Minibinder design against a DUF2524 family protein

The site on this DUF2524 family protein from Thermoactinomycetaceae posed a mixed chemical problem. Its helices displayed a long strip of leucine, isoleucine and methionine, interspersed with charged and polar side chains. A binder had to cover the hydrophobic surface while leaving those groups access to water or a suitable partner. All structures and effects on binding described here came from computation rather than experiment.

Target sequence: MDKSQSQDLQHTLSYLHNEINRIEAIAETLSTRARDHYHQLTNYEDKGLTDMAVEEQHAARQLATIQKMCITMAGKLGQLNEDGNGDNGWESGQVDQTH

Starting binder sequence: EEEEEEEEEEIVERLEKLRKFIDRFLDYEDSFRERLRSLDEFLEDLDEGSRPPGHGPGPEHKDSQEKIDELLEFLKMYEEFLEEAEEEFRELLE

Structure prediction before any mutation:
């Protein structure tokens, strides 16, 4: 039971770490795509499309900020996962002395 | 010792808040991605409908104006969500 609870926490940390890395990548992609749309949208010389270009550029900047926060959080989650995983994976790879 | 146990409990609580934040954020990202895809399709249709000798969107683009307004409203709503998300994320980072 206690080992099952420890594995649940470790699974949760690994899950969150993967998901925050995924969000970071998506934020980068969407930010880039929104910036590319700016140039496309302003070519039409239309007020509505230009307004959309301005809003997409604002969203792109917000996504870039969130991307940076995701990178920081991924570092924190990786540090917690290393502490929670506990075995000092850098050990020689030997099991207990009985082996 | 009491301090170490309280710190561990706070970490678990913050992980749960982070988990809820991630789930909500992914839902909004899915919506945003879908709306960007719709915008891409709209622009492709606009280019086909407004071929070279015409002009921008053209005068028969009333449906186009409604779609532009809809996408604008979504973008503003998404920006509000991103503002809230940035604040929550900053608090989680401490």
């Amino acid at each position: 039971m206690d080992k099952s609870q420890s594995q649940d926490l470790q699974h949760t940390l690994s899950y969150l770490h993967n998901e925050i890395n995924r969000i970071e990548a998506i934020a980068e992609t969407l930010s880039t795509r929104a910036r590319d749309h700016y140039h496309q949208l302003t070519n039409y010389e239309d007020k509505g499309l230009t307004d959309m270009a301005v809003e997409e550029q604002h969203a792109a900047r917000q996504l870039a900020t969130i991307q940076k926060m995701c990178i920081t959080m991924a570092g924190k989650l990786g540090q917690l996962n290393e502490d929670g995983n506990g075995d000092n994976g850098w050990e020689s790879g030997q099991v207990d002395q009985t082996h | 010792e009491e301090e170490e146990e309280e710190e561990e409990e706070e970490i678990v609580e913050r992980l749960e808040k982070l988990r809820k934040f991630i789930d909500r954020f992914l839902d909004y990202e899915d919506s945003f991605r879908e709306r960007l895809r719709s915008l891409d399709e709209f622009l492709e249709d606009l280019d086909e409908g407004s071929r070279p000798p015409g002009h921008g969107p053209g005068p028969e683009h009333k449906d186009s104006q409604e779609k532009i307004d809809e996408l604008l409203e979504f973008l503003k709503m998404y920006e509000e969500f991103l503002e809230e998300a940035e604040e929550e994320f900053r608090e989680l980072l401490e």

The 94-residue binder laid two helices along the site. The first ran from target Leu13 to Tyr44, and the second returned from target Gly48 to Lys76. Each candidate was made from, and compared with, the best binder up to that point, called the parent sequence.

1. Leu75Gln, in the second helix, raised computed binding. The leucine had rested against target Glu55 and Glu56, and the glutamine kept only the Glu55 contact. A neutral amide probably suited these acidic surroundings better than a hydrocarbon did, although binder Phe25 also gained a contact with target Ile26. The change was carried forward.

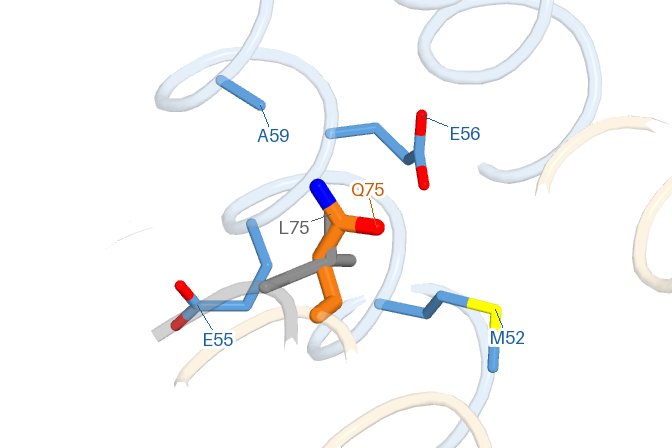
Leu75Gln, with the old side chain in gray, the new one in orange, and target Met52, Glu55, Glu56 and Ala59 in blue. Each close-up shows one of several predicted models, with close polar atoms joined by dashes; some don't hold up in repeat predictions, and the text doesn't count them.

2. With Ile22Val and Leu36Asn in the first helix, the candidate ranked higher. The smaller valine still reached target Glu19 and Ile23, while the asparagine stayed against target His37 but left Arg33. A polar residue plausibly fitted that polar patch, though neither change was tested alone. Both entered the parent sequence.

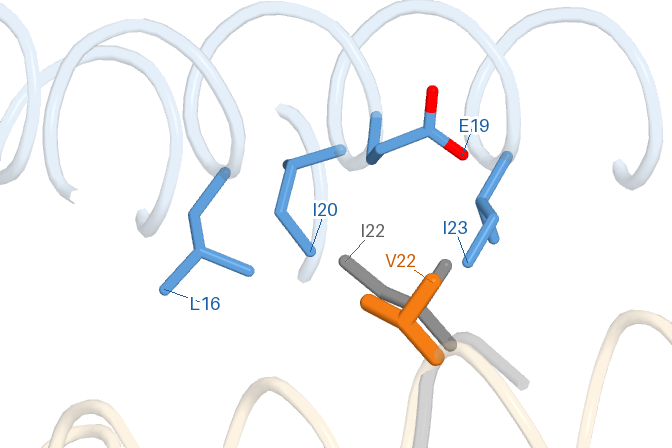
Ile22Val beside target Leu16, Glu19, Ile20 and Ile23.

3. Ile68Asp and Tyr78Met, both in the second helix, sent computed binding down. Binder Ile68 had covered target Gly48, Leu49 and Met52, whereas the aspartate lay against target His58 in a shifted pose. Methionine reached target Met69, Cys70 and Met73, where the tyrosine had only grazed Leu30 and Leu63. These new contacts apparently did not make up for losing the isoleucine's hydrophobic packing.

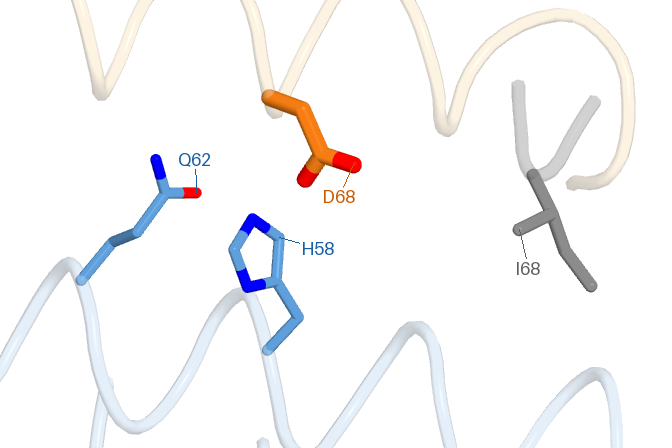
Ile68Asp near target His58 and Gln62, with the parent binder laid onto the new pose.

4. The candidate carrying Leu15Pro, Leu39Ile and Leu46Tyr in the first helix was predicted to bind more weakly. Proline largely gave up the leucine's contacts with target Thr12, Leu13 and Leu16. Binder Ile39 kept target His37 but traded Leu41 and Met52 for Glu56, and the tyrosine stayed on target Tyr44 while adding a hydrogen bond to Asp46. Proline, which disrupts helical hydrogen bonding, was a likely but unproven cause.

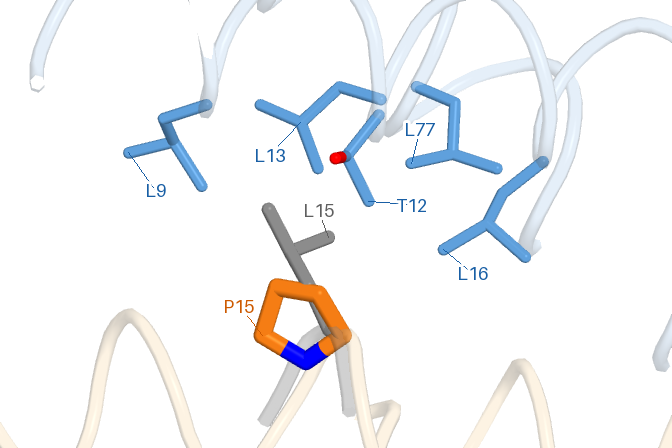
Leu15Pro with target Leu9, Thr12, Leu13, Leu16 and Leu77.

5. Arg90Glu, near the end of the second helix, left the rank about the same. Both side chains leaned on target Met69, which suggested that the contact used their carbon stems and depended little on charge. The parent sequence kept its arginine.

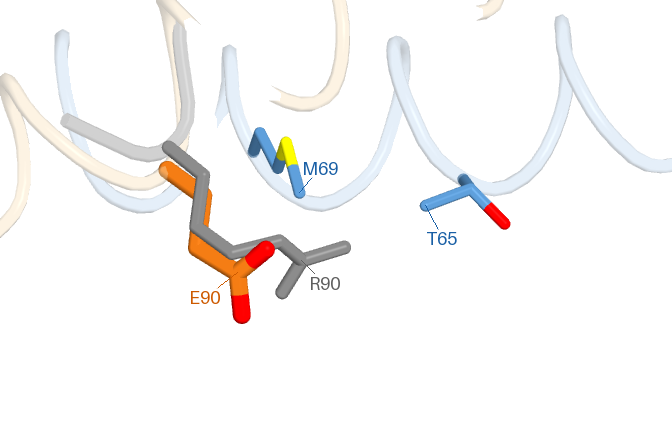
Arg90Glu next to target Thr65 and Met69.

6. Computed binding hardly moved with Glu29Val, Phe32Ile and Leu39Gln in the first helix. Valine and isoleucine preserved the contacts with target Ile26 and Leu30, respectively. Glutamine lost the leucine's packing against target Leu41 and Met52 but formed hydrogen bonds to His37 and Glu56, possibly an even trade. None of the changes was kept.

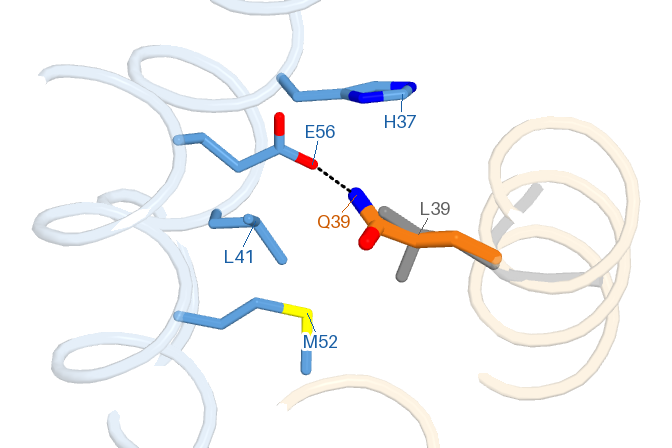
Leu39Gln among target His37, Leu41, Met52 and Glu56.

7. Phe32Leu alone made no appreciable difference to predicted binding. Leucine met target Leu30 just as phenylalanine had, so this first-helix position did not seem to need an aromatic ring. The parent sequence stood.

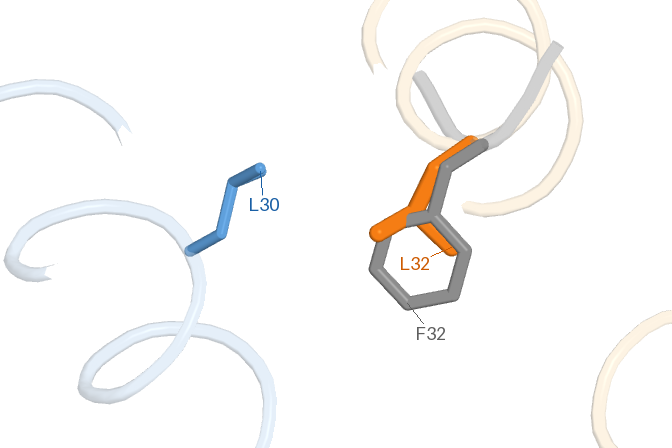
Phe32Leu beside target Leu30.

8. Leu93Ala, at the far end of the second helix, ranked lower. The leucine had nestled among target Met69, Thr72, Met73 and Lys76, with a backbone hydrogen bond to the lysine. Alanine merely brushed that lysine, the binder shifted, and binder Leu18 lost target Met73. This single change suggested that a methyl group was too small to hold that end of the interface in place.

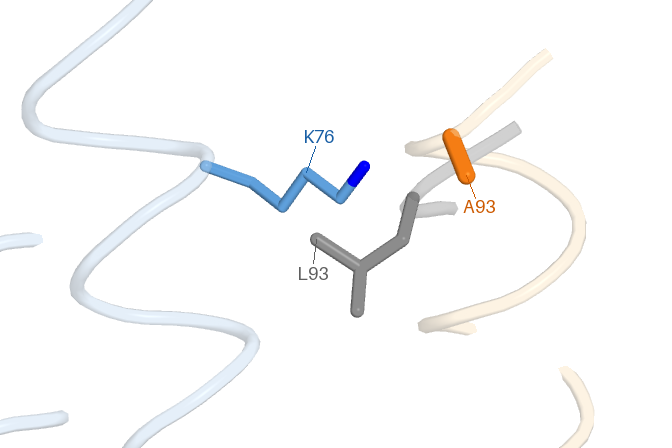
Leu93Ala near target Lys76, with the parent binder superimposed on the new pose.

9. Pro59Glu in the loop and Glu79Arg in the second helix ranked about level with the parent sequence. Binder position 59 had no lasting target contact in either form. Arginine replaced a like-charge approach to target Glu55 with a salt bridge and kept the hydrogen bond to His58, but lost Ala59 and the backbone hydrogen bond to Gln62. Those losses may have offset the better charge pairing, and neither change was retained.

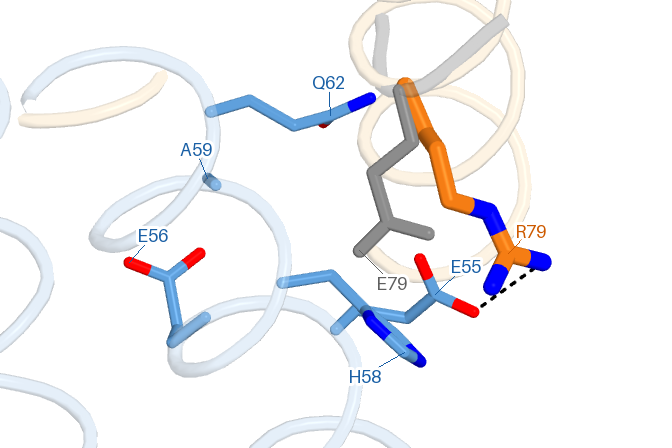
Glu79Arg with target Glu55, Glu56, His58, Ala59 and Gln62.

10. Combining Leu18Phe, Glu29Met and Leu93Phe lowered computed binding. Binder Phe18 kept target Leu16 and Met73 but lost Ile20 and Leu77. Binder Phe93 left target Met69, Thr72 and Met73 to lie on Lys76, Leu77 and Leu80, while the methionine added target Ile23 and Ala27 to the Ile26 contact. The pose moved, perhaps because rigid rings fitted poorly where the leucines had sat.

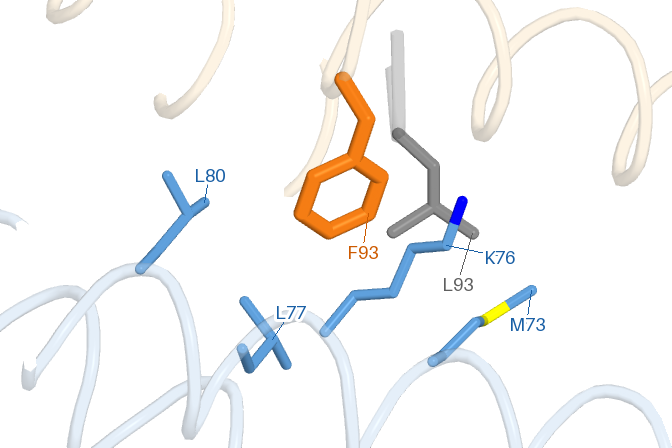
Leu93Phe beside target Met73, Lys76, Leu77 and Leu80, with the parent binder laid onto the new pose.

11. With Leu39His, Phe42Ser and Ile68Trp, the binder was predicted to bind far more weakly. Binder Leu39 and Ile68 had both touched target Met52, one from each helix, and binder Phe42 had lightly touched target Leu49. The candidate could not be placed reliably, so its contacts were unknown. Disruption of this hydrophobic cluster was one possible explanation.

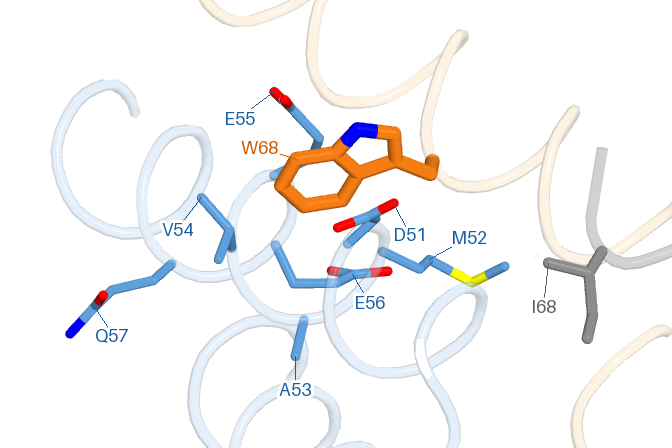
Ile68Trp against target residues Asp51 to Gln57, with the candidate laid onto the parent's pose.

12. Glu29Asn, Leu39Phe and Phe42Gln, all in the first helix, ranked far lower. Asparagine scarcely reached target Ile26, the new phenylalanine exchanged target Leu41 for Glu56, and glutamine lost the faint contact with target Leu49. Binder Phe25, Phe32 and Asn36 also lost contacts. As in candidate 11, binder Phe42 had become polar, hinting that its ring supported the binder's own fold, but that change was never isolated.

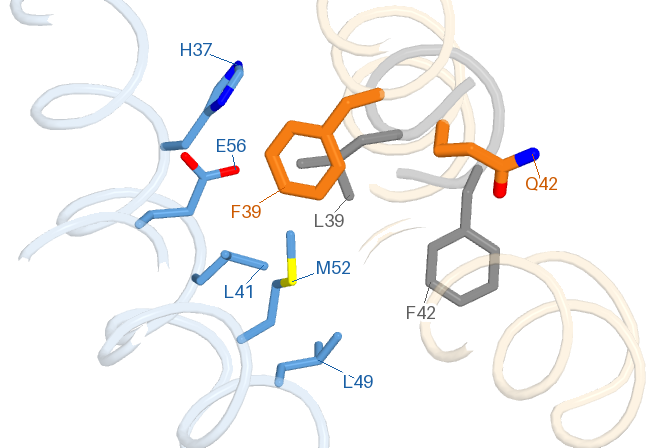
Leu39Phe and Phe42Gln with target His37, Leu41, Leu49, Met52 and Glu56.

13. Pro59Glu by itself left computed binding essentially unchanged. Neither residue made a persistent contact with the target, consistent with a loop position outside the interface. The proline stayed.

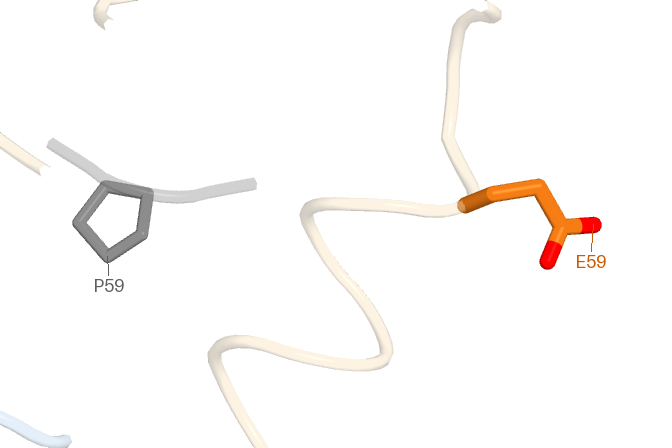
Pro59Glu, with the parent binder laid onto the new pose and no target residue near enough to draw.

14. Computed binding went down with Asn36Asp, Leu43Arg and Glu83Ser. Aspartate gained a salt bridge to target Arg33 and a hydrogen bond to His37, while binder Asp40 lost its own bond to that histidine. Serine formed a hydrogen bond to target Gln62, and arginine formed one to target Gln40 but gave up the leucine's contact with Tyr44. Polar bonds compete with water, and these may have been worth less than the interactions they displaced.

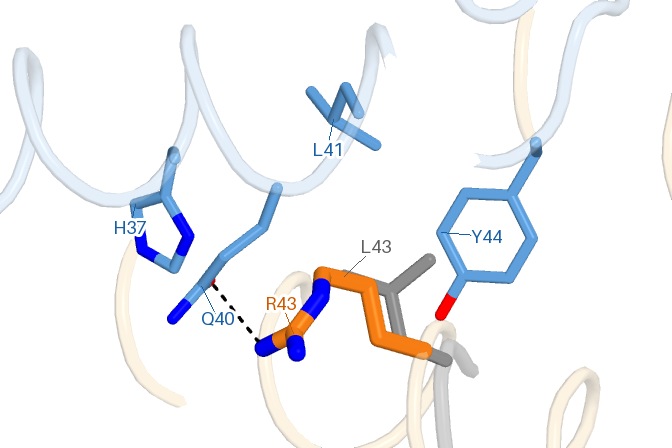
Leu43Arg beside target His37, Gln40, Leu41 and Tyr44.

15. The candidate with Glu8Val, Val22Asn and Gly58Lys ranked lower. Binder position 8 still touched target Met1, and loop position 58 still had no stable contact. Asparagine kept target Glu19 and Ile23 and added a hydrogen bond to the glutamate, but binder Leu18 lost target Ile20. Placing an amide against isoleucine may have been costly, as may losing a flexible loop glycine; the contacts did not settle the cause.

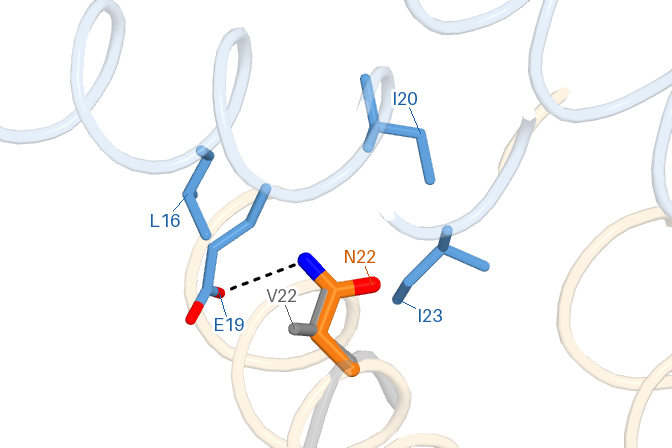
Val22Asn with target Leu16, Glu19, Ile20 and Ile23.

16. Phe32Arg, Gln65Arg and Glu86Ile gave a binder predicted to bind more tightly. Binder Arg32 kept the contact with target Leu30 and added a salt bridge to Glu56. Binder Arg65 paired with target Asp46, where the glutamine had had no regular partner. Isoleucine extended the glutamate's contacts with target Thr65 and Met69 to Gln62 and Ile66. Both charge pairing and broader hydrophobic packing could have contributed, and all three changes were kept.

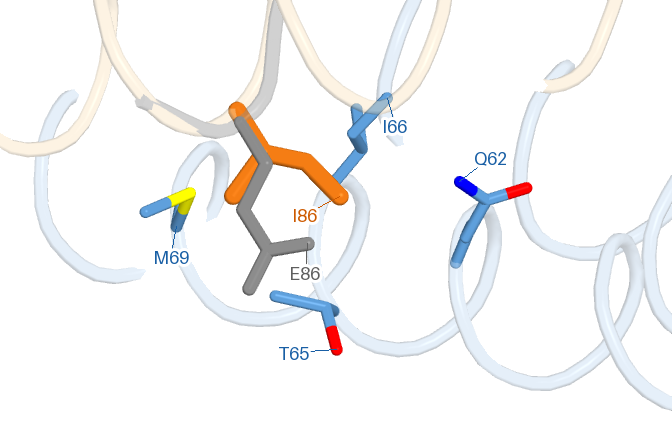
Glu86Ile among target Gln62, Thr65, Ile66 and Met69.

Candidate 16 was the best overall, carrying Ile22Val, Phe32Arg, Leu36Asn, Gln65Arg, Leu75Gln and Glu86Ile. It ranked far higher than the starting binder, and its interface was predicted with confidence.

Final binder sequence: EEEEEEEEEEIVERLEKLRKFVDRFLDYEDSRRERNRSLDEFLEDLDEGSRPPGHGPGPEHKDSREKIDELLEFQKMYEEFLEEAIEEFRELLE

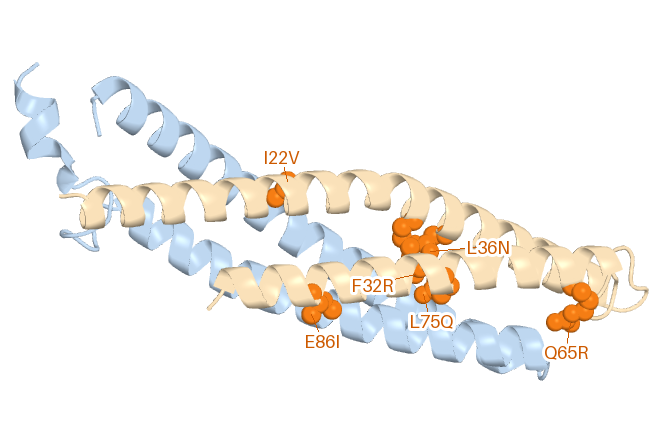
The final complex, with the target in pale blue, the binder in pale orange and side chains that differ from the start as orange spheres.

The predictions favored a binder that covered the hydrophobic strip mainly with medium-sized aliphatic side chains. At one end, binder Leu15, Leu18, Val22 and Phe25 covered the target from Thr12 to Ala27, while binder Leu82, Ile86, Phe89 and Leu93 followed it from Ala59 to Lys76. At the other, binder Leu39, Leu43, Leu46, Ile68, Leu71 and Leu72 gathered around target Leu41, Tyr44 and Met52. Of these positions, only Leu93 was tested alone.

Beside the target's charged residues, the predictions favored polar partners: glutamine at binder position 75 and, within combined changes, asparagine at 36 and arginines at 32 and 65, facing target Glu56 and Asp46. Binder positions 32, 59 and 90 tolerated substitution, and position 39 accepted glutamine in one combination.

They disfavored alanine at binder position 93. With less certainty, because other changes came along, they also disfavored proline at 15, aromatic rings at 18 and 93, asparagine at 22, arginine at 43, aspartate or tryptophan at 68, and polar replacements for Phe42. Extra hydrogen bonds or salt bridges were no guarantee of tighter predicted binding, particularly when existing packing was given up to make them.